The target is elongation factor Ts from Candidatus Desantisbacteria, possibly a single domain of it. This protein helps elongation factor Tu exchange GDP for GTP during translation.

Target sequence: MNEGDAIKELRKSTGAPILDCRKVLKECGGDTEKARVILKEKGFAKAQRLESRSANQGTVASYIHHDGKAGALVEINCETDFVAKNEIFKALAKEITMQIVACSPLCVARENVSPDAVAKIPENEREDFYKTSCLLEQPSIRDGAVTIRDLIKEAMSKLGENIVVKRFIRYKVGE

The binder is an antibody Fv, starting from: VH: EVQLVESGGGLVQPKGSLKLSCAASGFTFSSYSMNWVRQAPGKGLEWVARILLKSSDYVTYYADSVKDRFTISRDDSQSMLYLQMNNLKTEDTAMYYCVRARIQYWGQGTSVTVSS VL: DIQMTQSPASLSASVGETVTITCRASGNIFDLLAWFQQKQGKSPQLLVYNADFLADGVPSRFSGSGSGTQYSLKINSLQPEDFGSYYCQHDLNNLWTFGGGTKLEIK

Predicted structure:
């Protein structure tokens, strides 16, 4: 397979820009399968590098269920007011808020659960507990193949800024 | 550029079988749940089936109207989506669309006619 | 399963008019509602997602609204290219259901 055909294959299967496909294929010595893996991870690697940045701008999003029986507020941070006003950021904020109302997470991340609380959960049940109770680990109600963390990382890759769910509160009538 | 190209439609007799294919390009196919949606002539849109990602063990979902007759599958290495249709009925006559989930993108469709 | 009831089934309007199409869900769909436009002989195209967010490239004369079980698509100042069929769809819990459609015809 010549270089041109390999680049077309990589672009077809990954969606990455032609220049990225060419660069990574060259770094892999022409190994198309290694290059495919690297290109797939490139989007998440970009988001991971952004995660260390301070994020002190953002928005407070809300959702009240139509029957008035449940609702949530969420603070979602980004780095600049420009991103805070962007439609991609606003759509993410709404989706996260709807997720919170629908799926009742206890906290944002697994490290927010105290060690004492974790110790009370049988070891073989801890991963299931995290996947249901920690917002970032929950499968999306729209597409159960992706987690809320995945949605945030995708938005970070597109917007070029760190995005953090700072905190949330959920109320349900009778709880 | 995102592209979804369906193929494999055609004329088939009742109780027959047909396998549809959808070739995906311009995006990371293995990162998206995929769907089939159909539209009978002059009728509305009807969701048919969905397949999730490898990370979700390729879990599948089906509309009641096709359950036990249709099988959705995918080949991530080839960026291909499939729909195996068995025990076809005249009411399965439709244009069949390959549809990417979440950030939705629709193919152009492939026509299936089930007729004696 | 959550059913989607779309109305009206057909609608006639003149260029420059404002029209509204409605969609009711039989249960709560958490604003996970999309609107699609389908022109004759073409595949559907996304207009609105999550009830009120416009897809890329969609003119601002389109707007979505609603929550819970009641949703609307509004088209201000109709243009000739807006005539065609419109569908709502929910995508809750990996299951997709479409409304019955609305055919928008030129008066």
């Amino acid at each position: 397979m010549n270089e041109g055909d390999a680049i077309k294959e990589l672009r077809k299967s990954t969606g990455a820009p032609i220049l990225d496909c060419r660069k990574v294929l060259k770094e892999c010595g022409g190994d198309t399968e290694k290059a495919r893996v690297i290109l797939k991870e490139k989007g998440f690697a970009k988001a991971q590098r952004l995660e260390s940045r301070s994020a002190n701008q953002g928005t407070v999003a809300s959702y009240i269920h139509h029957d008035g029986k449940a609702g949530a507020l969420v603070e979602i941070n980004c780095e600049t007011d420009f991103v805070a006003k962007n439609e991609i950021f606003k759509a993410l904020a709404k989706e996260i808020t709807m997720q919170i109302v629908a799926c009742s997470p206890l906290c944002v991340a697994r490290e927010n659960v105290s060690p004492d609380a974790v110790a009370k959960i049988p070891e073989n049940e801890r991963e299931d507990f995290y996947k249901t109770s920690c917002l970032l680990e929950q499968p999306s109600i729209r597409d159960g193949a992706v987690t809320i963390r995945d949605l945030i990382k995708e938005a970070m890759s597109k917007l070029g800024e760190n995005i953090v769910v700072k905190r949330f509160i959920r109320y349900k009538v009778g709880e | 550029e995102v592209q979804l190209v369906e193929s494999g439609g055609g004329l088939v007799q009742p109780k027959g079988s047909l396998k549809l294919s959808c070739a995906a390009s311009g995006f990371t196919f293995s990162s998206y749940s995929m769907n089939w949606v159909r539209q009978a002539p002059g009728k509305g849109l009807e969701w048919v089936a969905r397949i999730l990602l490898k990370s979700s063990d390729y879990v599948t979902y089906y509309a009641d109207s096709v359950k036990d007759r249709f099988t959705i599958s995918r080949d991530d290495s080839q960026s291909m989506l499939y729909l195996q249709m068995n025990n076809l009925k005249t009411e399965d006559t439709a244009m069949y669309y390959c549809v990417r989930a979440r950030i939705q993108y629709w193919g152009q469709g492939t026509s299936v006619t089930v007729s004696s | 399963d959550i059913q989607m009831t779309q109305s009206p089934a057909s609608l006639s309007a003149s260029v420059g008019e404002t029209v509204t199409i409605t969609c009711r869900a039989s249960g709560n769909i958490f604003d996970l509602l999309a609107w699609f436009q389908q022109k004759q002989g073409k595949s559907p195209q996304l207009l609105v997602y999550n009830a009120d967010f416009l897809a890329d490239g969609v003119p601002s004369r389109f707007s979505g609204s609603g929550s819970g079980t009641q949703y609307s698509l509004k088209i201000n100042s109709l243009q000739p290219e807006d005539f065609g069929s419109y569908y709502c769809q929910h995508d809750l819990n990996n299951l997709w259901t479409f409304g019955g459609g609305t055919k928008l015809e030129i008066k």

The site centers on a target loop, Ile141 to Val146, and a helix bearing Lys94, Glu95 and Met98, with His65 and His66 nearby. Binder residues carry H: for heavy chain or L: for light chain, target residues have no prefix, and each chain is numbered sequentially. All structures and binding effects here are computed, not measured. Each variant is built on and compared with the reference, the best design so far.

## Light position 32

Problem: L:Leu32, in CDR-L1, rests against Ile141 and Arg142. Is L:Leu32Gly expected to enhance or reduce affinity?

Solution: It is expected to enhance it, and this variant becomes the reference. Glycine only grazes Arg142, but L:Phe30 gains contact with Val101 and a backbone hydrogen bond to Arg142. Removing bulk may let CDR-L1 settle closer.

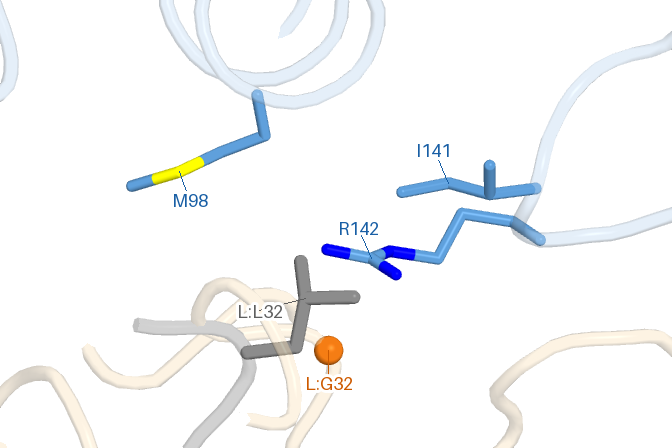
L:Leu32Gly beside Met98, Ile141 and Arg142, with the old side chain gray, the new residue orange and the target blue. In every panel, a dashed line is a polar contact in that particular model; some don't hold up in repeat predictions, and the text doesn't count them.

## Heavy position 33

Problem: H:Ser33, in CDR-H1, hydrogen-bonds to Asp143. What consequence does H:Ser33Glu have for binding?

Solution: Predicted binding becomes much weaker, and the binder cannot be placed reliably. Serine's small hydroxyl probably suits Asp143, whereas glutamate adds length and a repelling charge.

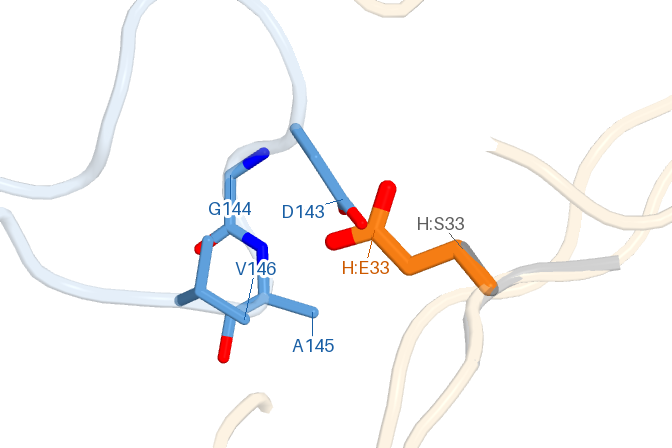
H:Ser33Glu laid onto the earlier pose, near Asp143 to Val146.

## Heavy 102, light 91 and 93

Problem: In CDR-H3, H:Arg102 touches Leu151 and pairs with Glu154. In CDR-L3, L:Asp91 pairs with Arg142, and L:Asn93 shares a backbone hydrogen bond with Ile141. Does the variant with H:Arg102Tyr, L:Asp91Tyr and L:Asn93Lys lose affinity?

Solution: Yes, a large loss is predicted, with no dependable pose. Removing both salt bridges could explain it, but no single replacement can be blamed.

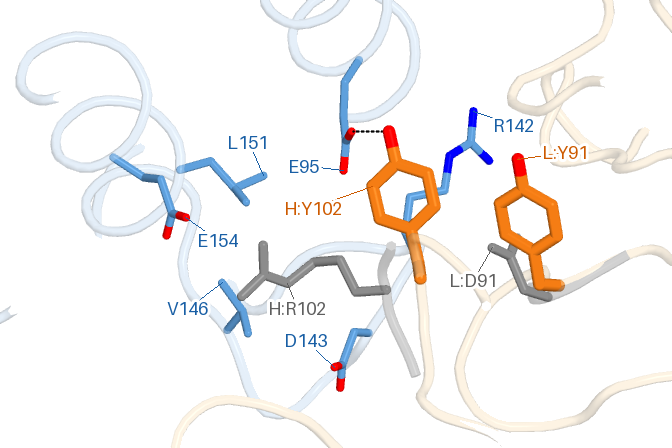
H:Arg102Tyr and L:Asp91Tyr among Arg142, Asp143, Leu151 and Glu154.

## Heavy 33 and light 30

Problem: H:Ser33 bonds to Asp143, while L:Phe30, in CDR-L1, lies against Met98, Val101, Ala102 and Ile141. Are H:Ser33Tyr and L:Phe30Val together expected to enhance or reduce affinity?

Solution: They are expected to reduce it sharply, and the pose is uncertain. Tyrosine may crowd Asp143, valine may be too short to cover the hydrophobic patch, or both.

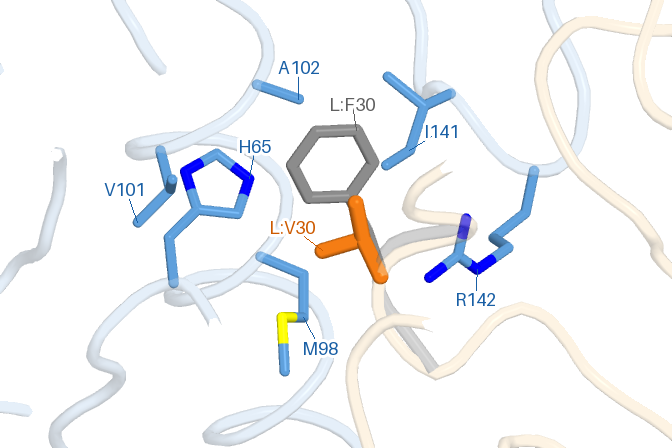
L:Phe30Val laid onto the earlier pose, near Met98, Val101, Ala102 and Ile141.

## Light positions 91 and 93

Problem: L:Asp91 forms a salt bridge with Arg142, and L:Asn93 bonds to Ile141 through its backbone. What do L:Asp91Ala and L:Asn93Lys do to binding?

Solution: Predicted binding is essentially unchanged, and the reference stays. Alanine only brushes Ile141 and Arg142, while lysine keeps the backbone bond, which needs no particular side chain. A new hydrogen bond from L:Asn50 to Arg142 may offset the missing salt bridge.

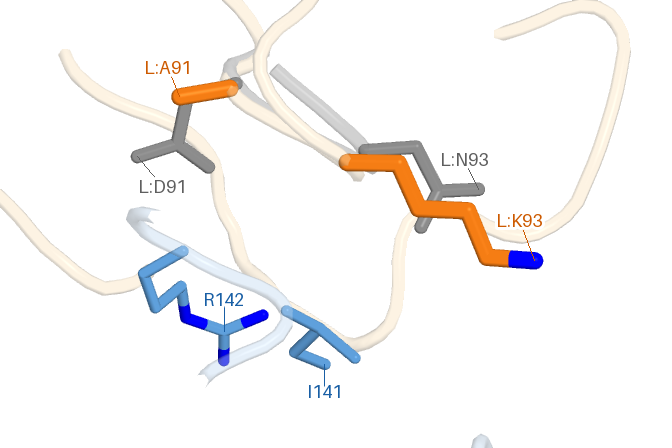
L:Asn93Lys and L:Asp91Ala beside Ile141 and Arg142.

## Light positions 28 and 91

Problem: L:Asn28, in CDR-L1, touches and hydrogen-bonds to His65, and L:Asp91 pairs with Arg142. Does the variant with L:Asn28Ser and L:Asp91Tyr lose affinity?

Solution: No, it gains predicted affinity, and both replacements carry forward. Serine bonds to both His65 and His66, tyrosine lies against Arg142, and H:Arg102 gains a salt bridge with Asp143. The compact hydroxyl may fit the histidines better, though its contribution is not isolated.

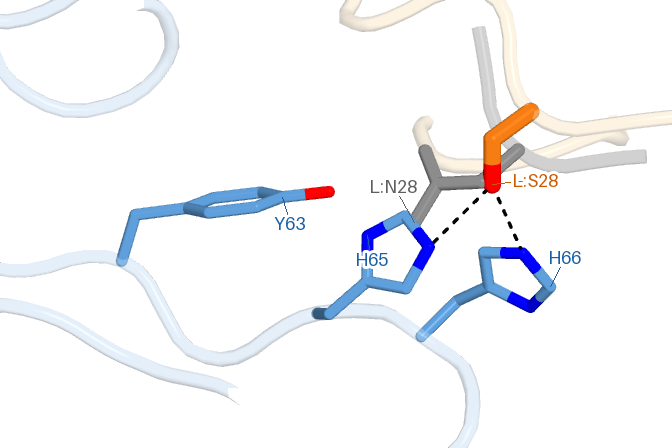
L:Asn28Ser beside Tyr63, His65 and His66.

## Heavy 52, light 91 and 94

Problem: H:Leu52, in CDR-H2, has no consistent target contact. L:Tyr91 lies against Arg142, and L:Asn94, in CDR-L3, bonds to the Gly144 backbone. Are H:Leu52His, L:Tyr91Asp and L:Asn94Asp together expected to enhance or reduce affinity?

Solution: They are expected to enhance it, and all three enter the reference. Histidine covers Gly144 and Ala145, L:Asp91 restores its salt bridge, and L:Asp94 keeps the Gly144 bond despite sitting near the like-charged Asp143. L:Asp31 and L:Asn50 also regain contacts with Lys94. These gains plausibly outweigh the repulsion, but the credit cannot be divided.

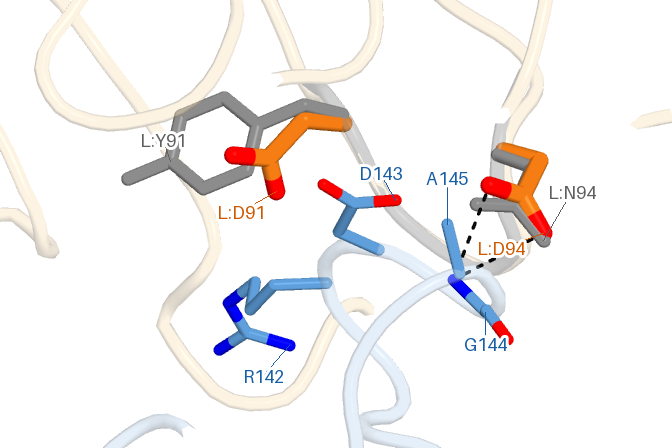
L:Asn94Asp and L:Tyr91Asp near Arg142 to Ala145, with the old binder laid onto the new pose.

## Heavy position 102

Problem: H:Arg102 now pairs with Glu95 and touches Asp143, close to the like-charged Arg142. What consequence does H:Arg102Trp have for binding?

Solution: Predicted binding becomes much weaker. Tryptophan finds no lasting target contact. The surrounding acids seem to favor a flexible cation over a neutral ring, which also fits the earlier variant with tyrosine here.

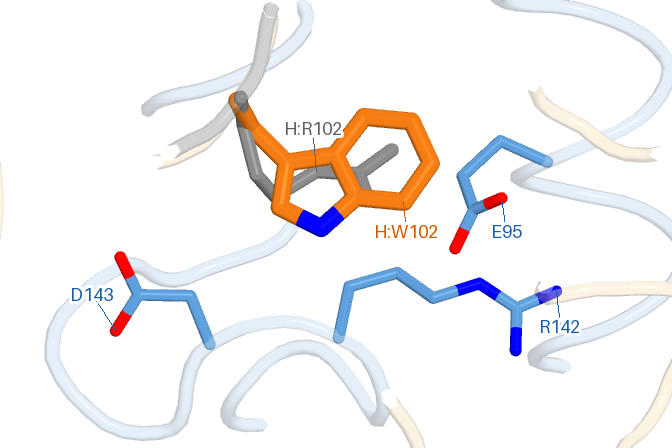
H:Arg102Trp near Glu95, Arg142 and Asp143.

## Heavy 33 and 56, light 30

Problem: H:Ser33 bonds to Asp143, and H:Ser56, in CDR-H2, grazes Gly144 and Ala145. L:Phe30 spans His65, Met98, Val101, Ala102 and Ile141. Does the variant with H:Ser33Ala, H:Ser56Tyr and L:Phe30Leu lose affinity?

Solution: Yes, the predicted loss is large. Tyrosine covers Gly144 and Ala145 and bonds to the Gly144 backbone, but alanine cannot bond to Asp143. Leucine reaches Tyr63 while giving up His65, Val101 and Ile141. The lost hydroxyl and ring probably cost more than tyrosine adds.

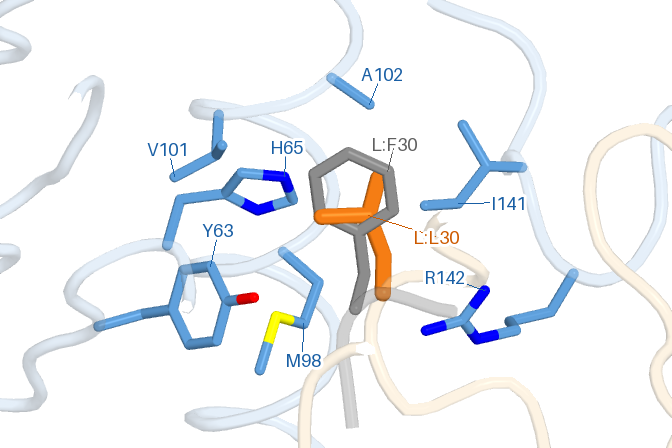
L:Phe30Leu among Tyr63, His65, Met98, Val101, Ala102 and Ile141.

## Heavy positions 56 and 102

Problem: H:Ser56 skims Gly144 and Ala145, while H:Arg102 pairs with Glu95. Are H:Ser56Val and H:Arg102Phe together expected to enhance or reduce affinity?

Solution: They are expected to reduce it greatly, leaving no trustworthy pose. Another neutral ring in place of arginine is the likely cause, although valine may contribute.

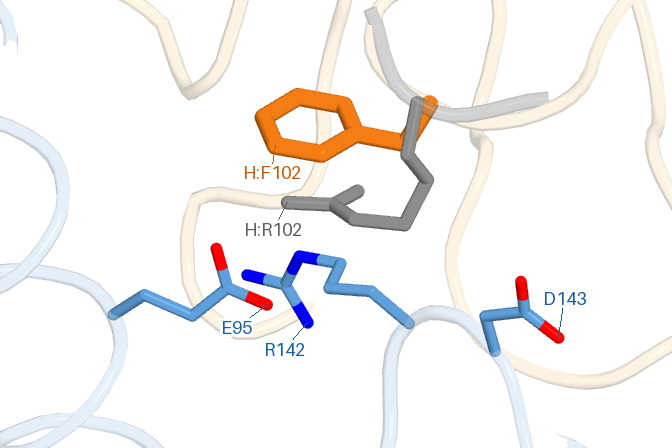
H:Arg102Phe laid onto the earlier pose, near Glu95, Arg142 and Asp143.

## Light position 49

Problem: The framework residue L:Tyr49 makes only slight contact with Ala91. What consequence does L:Tyr49Asp have for binding?

Solution: Predicted binding becomes much weaker. Aspartate gains a salt bridge with Arg142, while L:Phe53 loses contact with Lys90. The contacts do not explain so large a drop; perhaps tyrosine supports the neighboring loops.

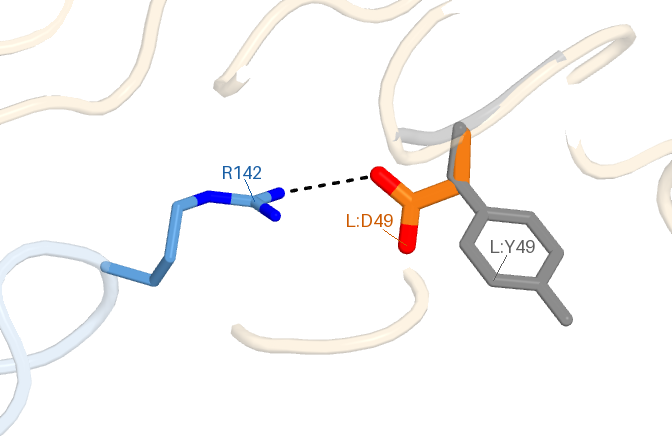
L:Tyr49Asp near Arg142, with the old binder laid onto the new pose.

## Heavy 32 and light 30

Problem: H:Tyr32, in CDR-H1, just reaches Glu154, and L:Phe30 covers the patch around Met98. Does the variant with H:Tyr32Ser and L:Phe30Leu lose affinity?

Solution: Yes, predicted affinity falls. Serine makes no stable contact. Leucine touches Tyr63 and Ala102 but misses His65, Met98, Val101 and Ile141, and L:Ser28 loses both histidine bonds. Leucine again seems a poor substitute for the ring, though it is never tested alone.

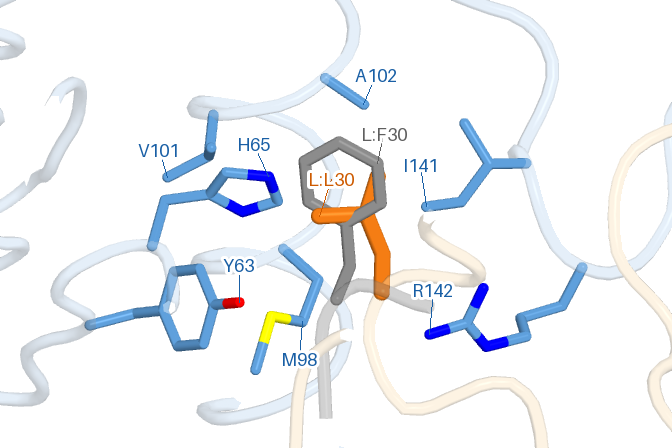
L:Phe30Leu near Tyr63, His65, Met98, Val101, Ala102 and Ile141.

## Light positions 52 and 93

Problem: L:Asp52, in CDR-L2, pairs with Lys94, and L:Asn93 bonds to the Ile141 backbone. Are L:Asp52Tyr and L:Asn93Ser together expected to enhance or reduce affinity?

Solution: They are expected to reduce it strongly. Serine preserves the backbone bond, but tyrosine holds no target contact, and L:Asp31 and L:Asn50 loosen from Lys94. Disruption around that lysine is the likelier cause.

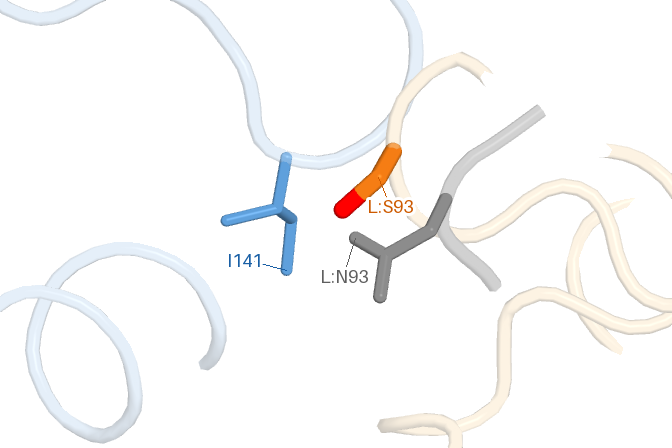
L:Asn93Ser beside Ile141.

## Light position 29

Problem: L:Ile29, in CDR-L1, has no persistent target contact. What consequence does L:Ile29Tyr have for binding?

Solution: Predicted binding becomes much weaker, and no pose is convincing. Target contacts offer no explanation. This position often anchors CDR-L1 inward, so a larger ring may displace L:Ser28 and L:Phe30.

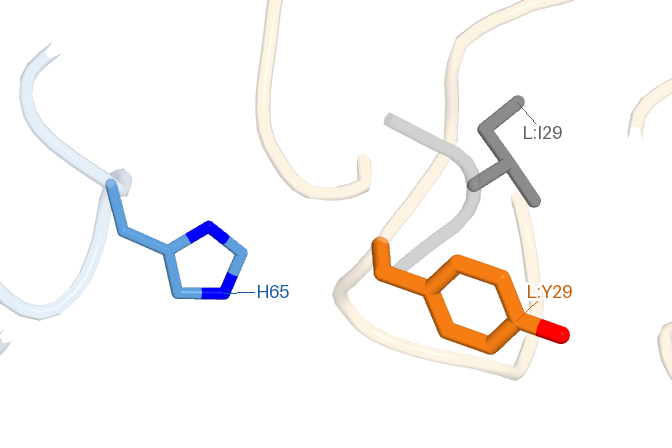
L:Ile29Tyr laid onto the earlier pose, near His65.

## The final design

The best design carries H:Leu52His, L:Asn28Ser, L:Leu32Gly and L:Asn94Asp, with L:Asp91 restored. It is predicted to bind far better than the start, with a confidently modelled interface.

Final sequence: VH: EVQLVESGGGLVQPKGSLKLSCAASGFTFSSYSMNWVRQAPGKGLEWVARIHLKSSDYVTYYADSVKDRFTISRDDSQSMLYLQMNNLKTEDTAMYYCVRARIQYWGQGTSVTVSS VL: DIQMTQSPASLSASVGETVTITCRASGSIFDGLAWFQQKQGKSPQLLVYNADFLADGVPSRFSGSGSGTQYSLKINSLQPEDFGSYYCQHDLNDLWTFGGGTKLEIK

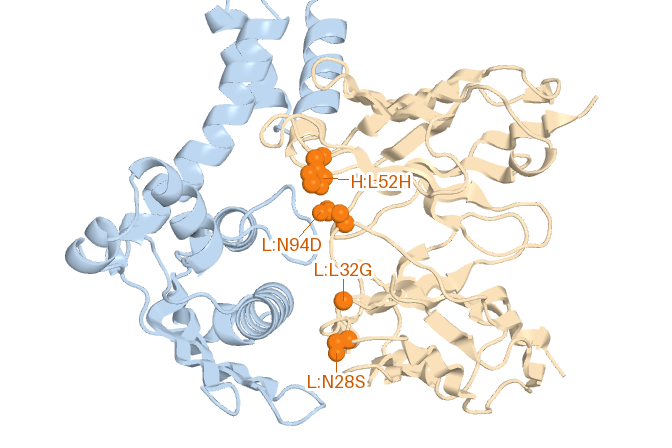
The whole final complex, with the target pale blue, the binder pale orange and side chains that differ from the start as orange spheres.

## What this target wants

The predictions favor matched charges: H:Arg102 toward Glu95, H:Arg50 and the small hydroxyl of H:Ser33 toward Asp143, and L:Asp31 and L:Asp52 toward Lys94. They also favor a broad ring at L:Phe30 over Met98, Val101 and Ala102, with room left by L:Gly32. L:Ser28 at the histidines and H:His52 over Gly144 and Ala145 belong to favored combinations. L:Asp91 and L:Asn93 appear more tolerant of replacement.

The predictions argue against aromatic rings in place of H:Arg102, losing H:Ser33 or L:Asp52, and shrinking L:Phe30, although several of these changes appear only in combination. They also caution against treating L:Ile29 and L:Tyr49 as free positions merely because they make little contact with the target.